Side-chain changes in a minibinder against a Bacteriovoracales YbaK domain protein

The starting design was a 70-residue minibinder with three helices, modelled against a YbaK/aminoacyl-tRNA synthetase-associated domain-containing protein from Bacteriovoracales. All structures and effects on binding were computed rather than measured, and the predictions may be mistaken.

Target, possibly a single domain of the protein: MDITVKIIDILTKNGISYEEVDHGVAQTCEESALARGEDISIGGKTILFKDKRDFRLFTLKASQEVDSNKVRKILKSQRLRFATSVELSELCHVEKGALPPLGKELYPFEHYLDKSILENERIAFNAGILTKSIIMSMKDYIGLTNPIICEFAK

Starting binder: MSQEQEVEALALRLYELSQRMDGFLDSPEGDAIEEQGAKVGYGPDSNEEYASLAAEILETARRIRAARAQ

Predicted starting complex, target first:
Amino acid sequence: MDITVKIIDILTKNGISYEEVDHGVAQTCEESALARGEDISIGGKTILFKDKRDFRLFTLKASQEVDSNKVRKILKSQRLRFATSVELSELCHVEKGALPPLGKELYPFEHYLDKSILENERIAFNAGILTKSIIMSMKDYIGLTNPIICEFAK
Amino acid sequence: MSQEQEVEALALRLYELSQRMDGFLDSPEGDAIEEQGAKVGYGPDSNEEYASLAAEILETARRIRAARAQ
Repeated sequence: MDITVKIIDILTKNGISYEEVDHGVAQTCEESALARGEDISIGGKTILFKDKRDFRLFTLKASQEVDSNKVRKILKSQRLRFATSVELSELCHVEKGALPPLGKELYPFEHYLDKSILENERIAFNAGILTKSIIMSMKDYIGLTNPIICEFAK
Repeated sequence: MSQEQEVEALALRLYELSQRMDGFLDSPEGDAIEEQGAKVGYGPDSNEEYASLAAEILETARRIRAARAQ
């Protein structure tokens, strides 16, 4: 499965305007911001968590850290861990650092979004590979993905 | 072994693996993994026990789904 091709097909099919940025390998949020030539503040990062039974997708500002205790409260679960690179490869078909912020459009997992990212007019993210980023309007992103909006940064 | 007996054995194995993962995550090593994960957004590949437990859990769950589909 080529996740990057699927993302572009989804955006095109929905008539969404976006910018593609091809760049060298950028794995961290800081590397990605530099590679895009954009401030890190518009970057989004997605974390795949495993609770006791299910995998869940959590997207937040690349400039922030996730607060695992807030995530536990949202999920009503004390059992929480970060997915490994093997799980990201097997379940999401991406390398670590390349997980895009799309939920049901790509994956059978619930998708949560930290509300602080909504202050941005655009979102930038790695498009399923470490060498390509997408930048699109936040309005179109929310309309496309319709995630569960909550608070779990910091 | 019947399909039902195979699923029950795999379910027990999955429970045991999950208990081992929970115990690992409650350790200081697990705390360090969580702190690093909060910064980078994924679990470490370099921790062999974490990676091995996660891989065994994933495979056991896959086998349960496959057995139920038969």

Helix 1 of the binder rested M21 and L25 on target R81, while D22 formed a salt bridge with target R79. In helix 2, E34 lay against target S68 and paired with R72. The following loop placed Y42 on target K96 and joined the backbone of G43 to that of target A83 by a hydrogen bond. D45, in the same loop, hydrogen-bonded to target S85 and paired with K96. From helix 3, Y50 packed against target R81 and T84 and hydrogen-bonded to the backbone of F82, and L58 met target E90 and L91. Each design was made from, and compared with, the best one so far, called the parent.

Design 1. G37S+A61E in the binder was expected to raise affinity for the target greatly. In helix 2, G37 had only grazed target F82, whereas serine packed against it. In helix 3, A61 had lacked a steady contact, and glutamate formed a salt bridge with target K50. Binder A38 also settled against target E65. A small side chain beside an aromatic ring and an acid beside a lysine were both plausible gains, but their contributions could not be separated. Both changes were carried forward.

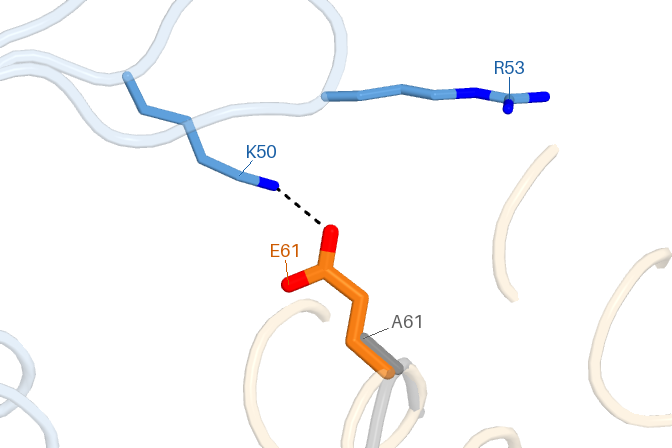
Binder change A61E with target K50 and R53, showing the old side chain in gray, the new one in orange and target residues in blue. The close-ups each come from a single predicted structure, whose polar contacts are dashed; the description keeps to bonds found in a majority of the models.

Design 2. Q5E was predicted to have a neutral influence on binding. Neither glutamine nor glutamate at this helix 1 position made steady contact with the target, so the added charge presumably had no partner to attract or repel. The parent was retained.

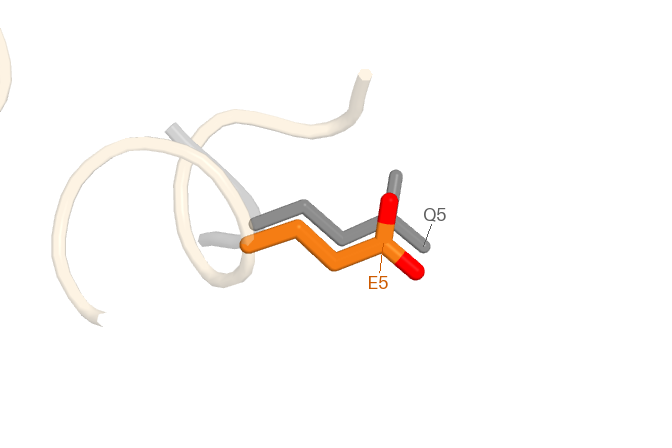
Binder change Q5E, with no target residue near enough to be drawn.

Design 3. Computed against the parent, M21G+E34Q was strongly negative for binding. The complex could not be modelled with confidence, so the new contacts were unknown. Glycine removed the helix 1 side chain that had covered target R81, and it also tends to loosen helices. Glutamine kept the size of binder E34 but lacked the charge that had paired with target R72. Either loss could have been responsible, and neither change was kept.

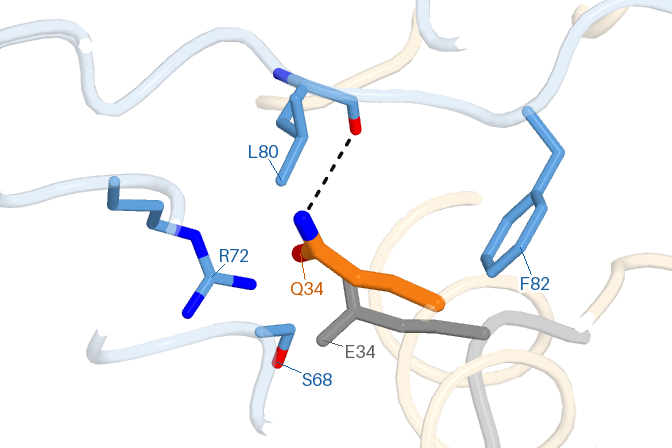
Binder change E34Q with target S68, R72, L80 and F82.

Design 4. D22E+E34S was expected to lower affinity sharply. The longer acid at binder position 22 still lay against target R79 but no longer formed the salt bridge. Serine at position 34 lost both target S68 and R72 and only brushed F82. Packing of binder A38 on target E65, and of binder L58 on target E87, also disappeared. The result suggested that ion pairing to at least one of these arginines mattered, without showing which. The parent stood.

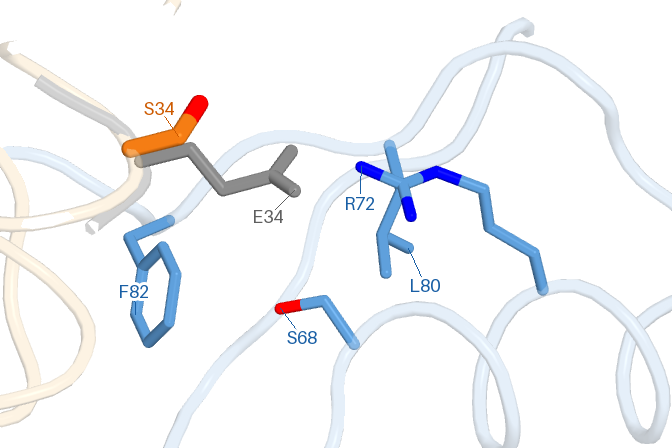
Binder change E34S with target S68, R72, L80 and F82.

Design 5. G43M+A54D was predicted to disfavor binding heavily. No reliable placement of the binder was obtained. In the parent, loop residue G43 had bonded to the backbone of target A83, and helix 3 residue A54 had sat lightly against target R81, T84 and E87. Methionine may have been too long for such a close backbone approach, or aspartate may have been crowded and repelled by target E87. Both changes were discarded.

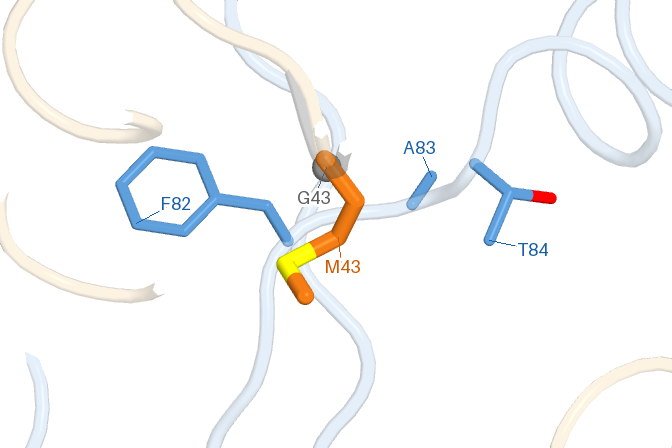
Binder change G43M with target F82, A83 and T84.

Design 6. For L25P+E61T, the computed outcome was strongly negative for binding. This complex also had no dependable model. Binder L25 had packed on target R81, and proline, which cannot donate a backbone hydrogen bond, could have distorted helix 1 as well as shrinking that contact. Threonine at binder position 61 removed the acid that had paired with target K50. Proline was the likelier cause on chemical grounds, although it was not tested alone. The parent was unchanged.

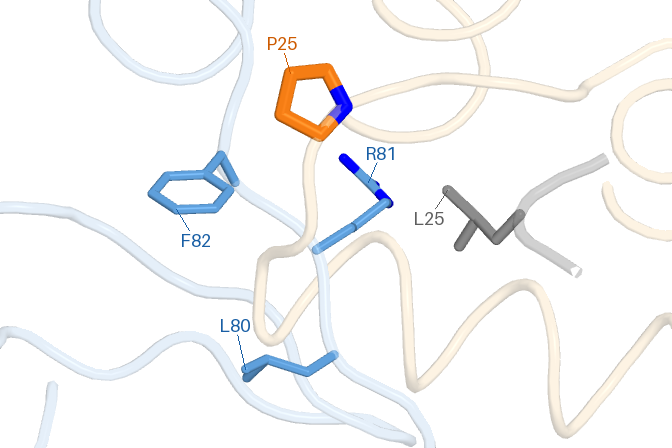
Binder change L25P, with the variant laid onto the earlier design's pose beside target L80, R81 and F82.

Design 7. I33V was expected to raise affinity for the target. Neither residue at this helix 2 position touched the target steadily, and the only other difference was that neighboring E34 stopped packing on target S68. The contacts therefore did not explain the gain. Valine is one carbon smaller than isoleucine and may have altered packing within the binder. This design became the parent.

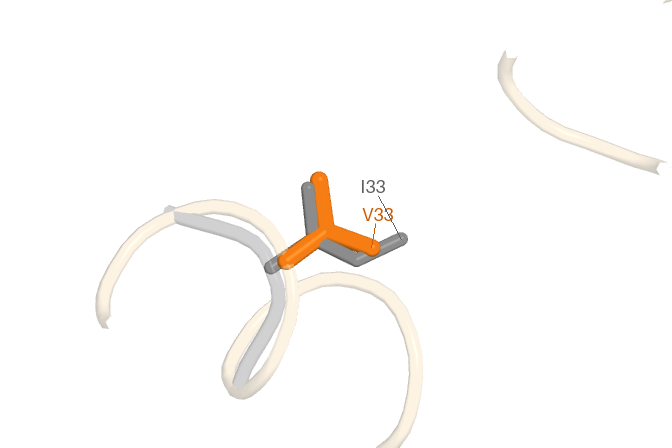
Binder change I33V, with no target residue close enough to appear.

Design 8. Y42G in the binder loop was predicted to disfavor binding strongly. Tyrosine had packed on target K96, whereas glycine made only glancing contact with target F82 and A83. Binder D45 gained packing and a backbone hydrogen bond at target S85, but binder A38 lost target E65. An aromatic ring suits the long hydrocarbon stem of lysine, and its removal probably both uncovered that surface and loosened the loop. Y42 was retained.

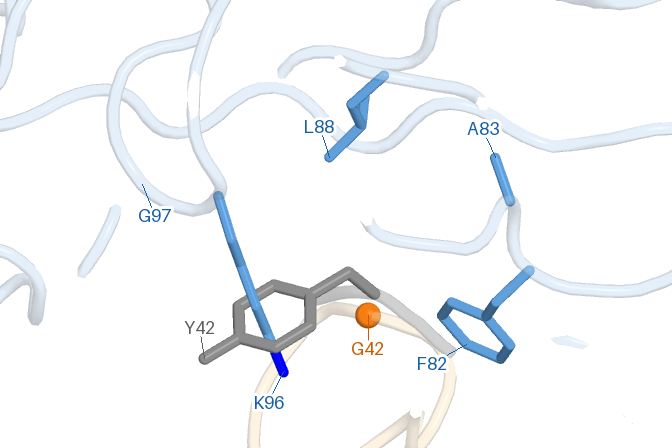
Binder change Y42G with target F82, A83, L88, K96 and G97.

Design 9. Relative to the parent, D45L was computed to be strongly negative for binding. Aspartate in the loop had hydrogen-bonded to target S85 and formed a salt bridge with K96. Leucine could do neither and merely packed on K96, while binder A38 again lost target E65. Because the change was made alone, it indicated that hydrophobic contact was a poor substitute for a carboxylate at this polar site. It was not kept.

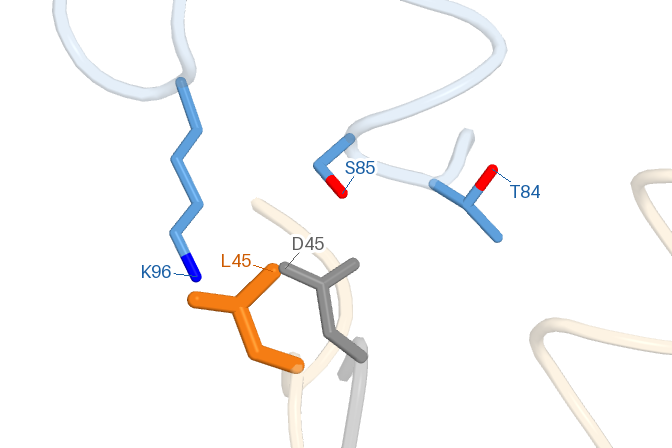
Binder change D45L with target T84, S85 and K96.

Design 10. A54P was expected to reduce affinity substantially. Proline packed on target R81, T84 and E87, which alanine had only skimmed, and binder L25 gained contact with target R79. However, binder M21 left target R81, and binder E61 lost its salt bridge with target K50. Proline may have bent helix 3 or wedged into a narrow gap, making closer local contact at the expense of the wider fit. The parent was kept.

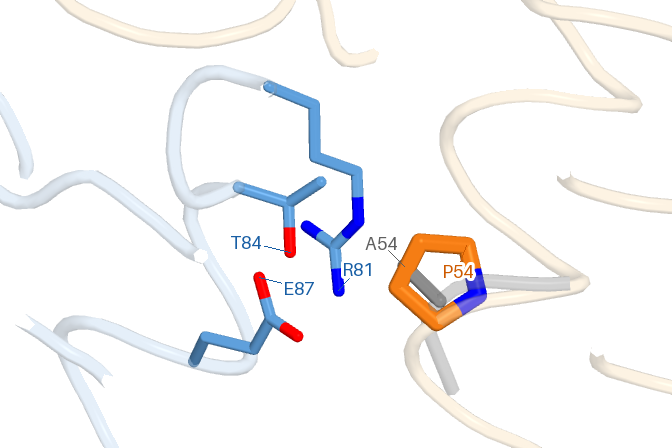
Binder change A54P with target R81, T84 and E87.

Design 11. S18D+G43A was predicted to favor binding. S18 in helix 1 had made no steady contact, whereas aspartate formed salt bridges with target R53 and R79. Alanine in the loop preserved the backbone hydrogen bond to target A83 and added packing on F82 and T84. Target R53 also gained packing from binder L14 and a salt bridge from binder E61. The acid suited this basic patch, and the methyl group apparently fitted without disturbing the loop, but neither could be credited alone. Both were carried forward.

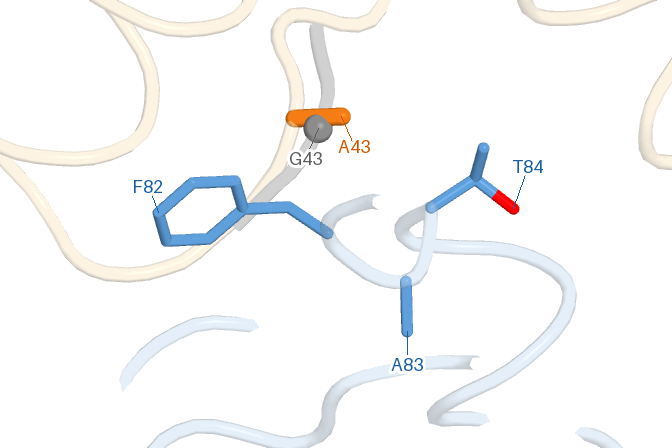
Binder change G43A with target F82, A83 and T84.

Design 12. The computed effect of Y50N+L58W, both in helix 3, was negative for binding. Asparagine lost the packing on target R81 and the hydrogen bond to the F82 backbone, keeping only a faint contact with T84. Tryptophan met target E90 and L91, as leucine had. Binder D18 gained packing on target K52, but binder R62 lost a salt bridge with target E90. The shorter reach of asparagine offered the most direct explanation, though the bulk of tryptophan may have contributed. Neither change was adopted.

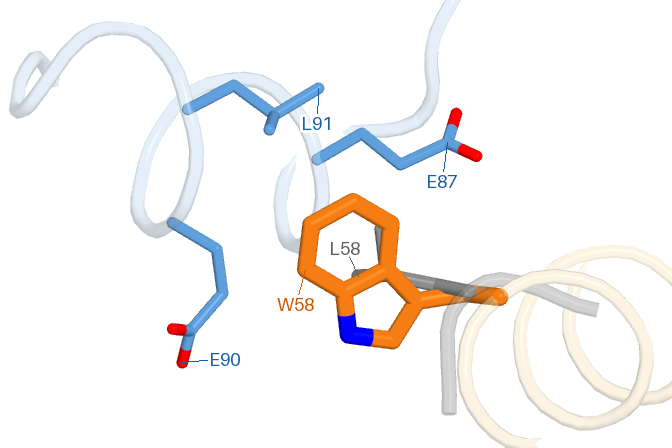
Binder change L58W with target E87, E90 and L91.

Design 13. A54R was expected to lower affinity by a wide margin. Arginine packed on target R81 and T84, but brought its positive charge close to that of R81. Binder M21 and L25 both lost their hold on that residue, and binder D45 lost its salt bridge with target K96. New contacts from binder D18 to target K52 and R79 evidently did not compensate. Repulsion may have contributed, but limited room at position 54 was an explanation that also fitted the proline and aspartate designs. A54 was retained.

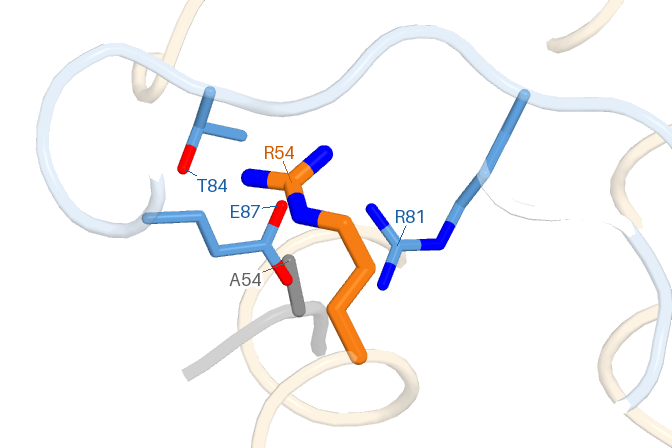
Binder change A54R with target R81, T84 and E87.

Design 14. D22S was predicted to be roughly neutral for binding. The salt bridge from helix 1 to target R79 gave way to a marginal contact. Binder D18 also paired with R79 in this parent and may have made a second acid redundant. The result hinted that E34S had been the costlier change in design 4, although that design lacked D18. The parent remained in place.

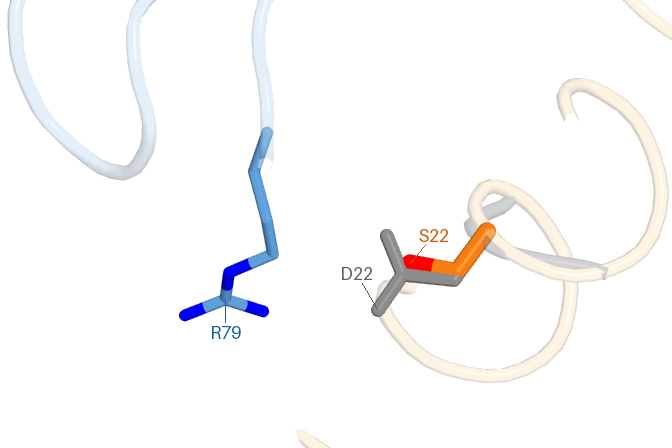
Binder change D22S with target R79.

Design 15. Against the parent, E34V+G41S was computed to be negative for binding. Valine in helix 2 lost the salt bridge with target R72 and only grazed S68 and F82. Serine in the loop packed on target I47, which glycine had scarcely reached. All the designs that removed the charge at binder position 34 fared worse in the predictions, pointing to the R72 pairing, but each contained a second change. This one was also set aside.

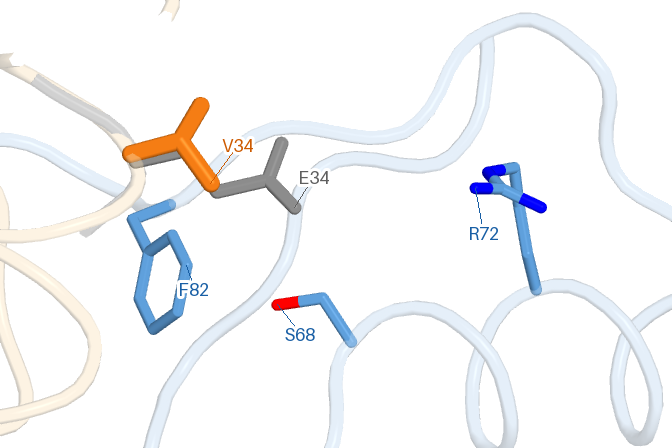
Binder change E34V with target S68, R72 and F82.

Design 16. E61K was expected to leave affinity essentially intact. Glutamate in helix 3 had paired with target K50 and R53, whereas lysine put a like charge near K50. Binder L14 and D18 lost their contacts with target R53, and binder R62 lost its salt bridge with target E90. The contacts did not explain this tolerance, although a flexible lysine might have been accommodated by solvent. The result cautioned against attributing the gain in design 1 to A61E alone. The parent was retained.

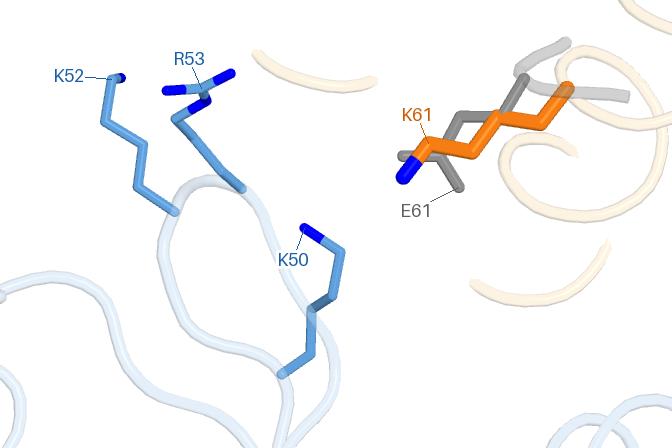
Binder change E61K with target K50, K52 and R53.

The best design overall was design 11, which differed from the start by S18D+I33V+G37S+G43A+A61E. It was predicted to bind far better than the starting design, and its interface was modelled with confidence.

Final binder: MSQEQEVEALALRLYELDQRMDGFLDSPEGDAVEEQSAKVGYAPDSNEEYASLAAEILETERRIRAARAQ

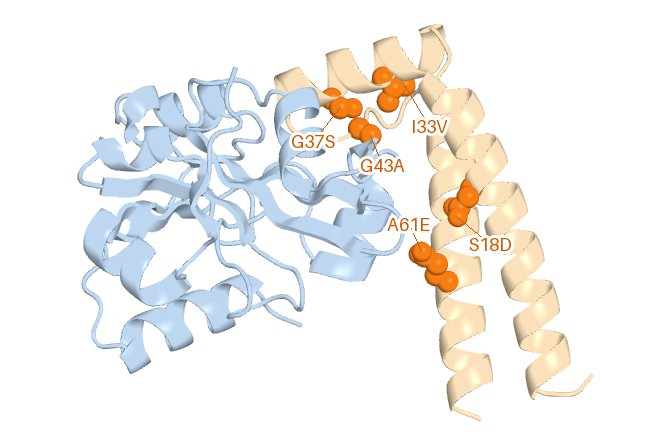
The whole final complex, with the target in pale blue, the binder in pale orange and side chains that differ from the start as orange spheres.

The predictions favored a binder that covered the target stretch from R81 to T84 and offered acids to the surrounding basic residues. Changes made singly gave the clearest support to an aromatic residue at binder position 42 against target K96, an aspartate at 45 for target S85 and K96, and a small residue at 54. Valine was preferred to isoleucine at 33 for reasons that remained unclear.

Paired changes suggested keeping binder M21, L25 and Y50 around target R81, and E34 opposite target R72. They also favored an acid at binder position 18 for target R53 and R79, and small side chains at 37 and 43 against target F82. Binder D22 and E61 could each be replaced at little predicted cost despite their salt bridges. The changes to avoid were proline within the contacting helices, added bulk or positive charge at position 54 beside target R81, and removal of the ring or carboxylate that engaged target K96.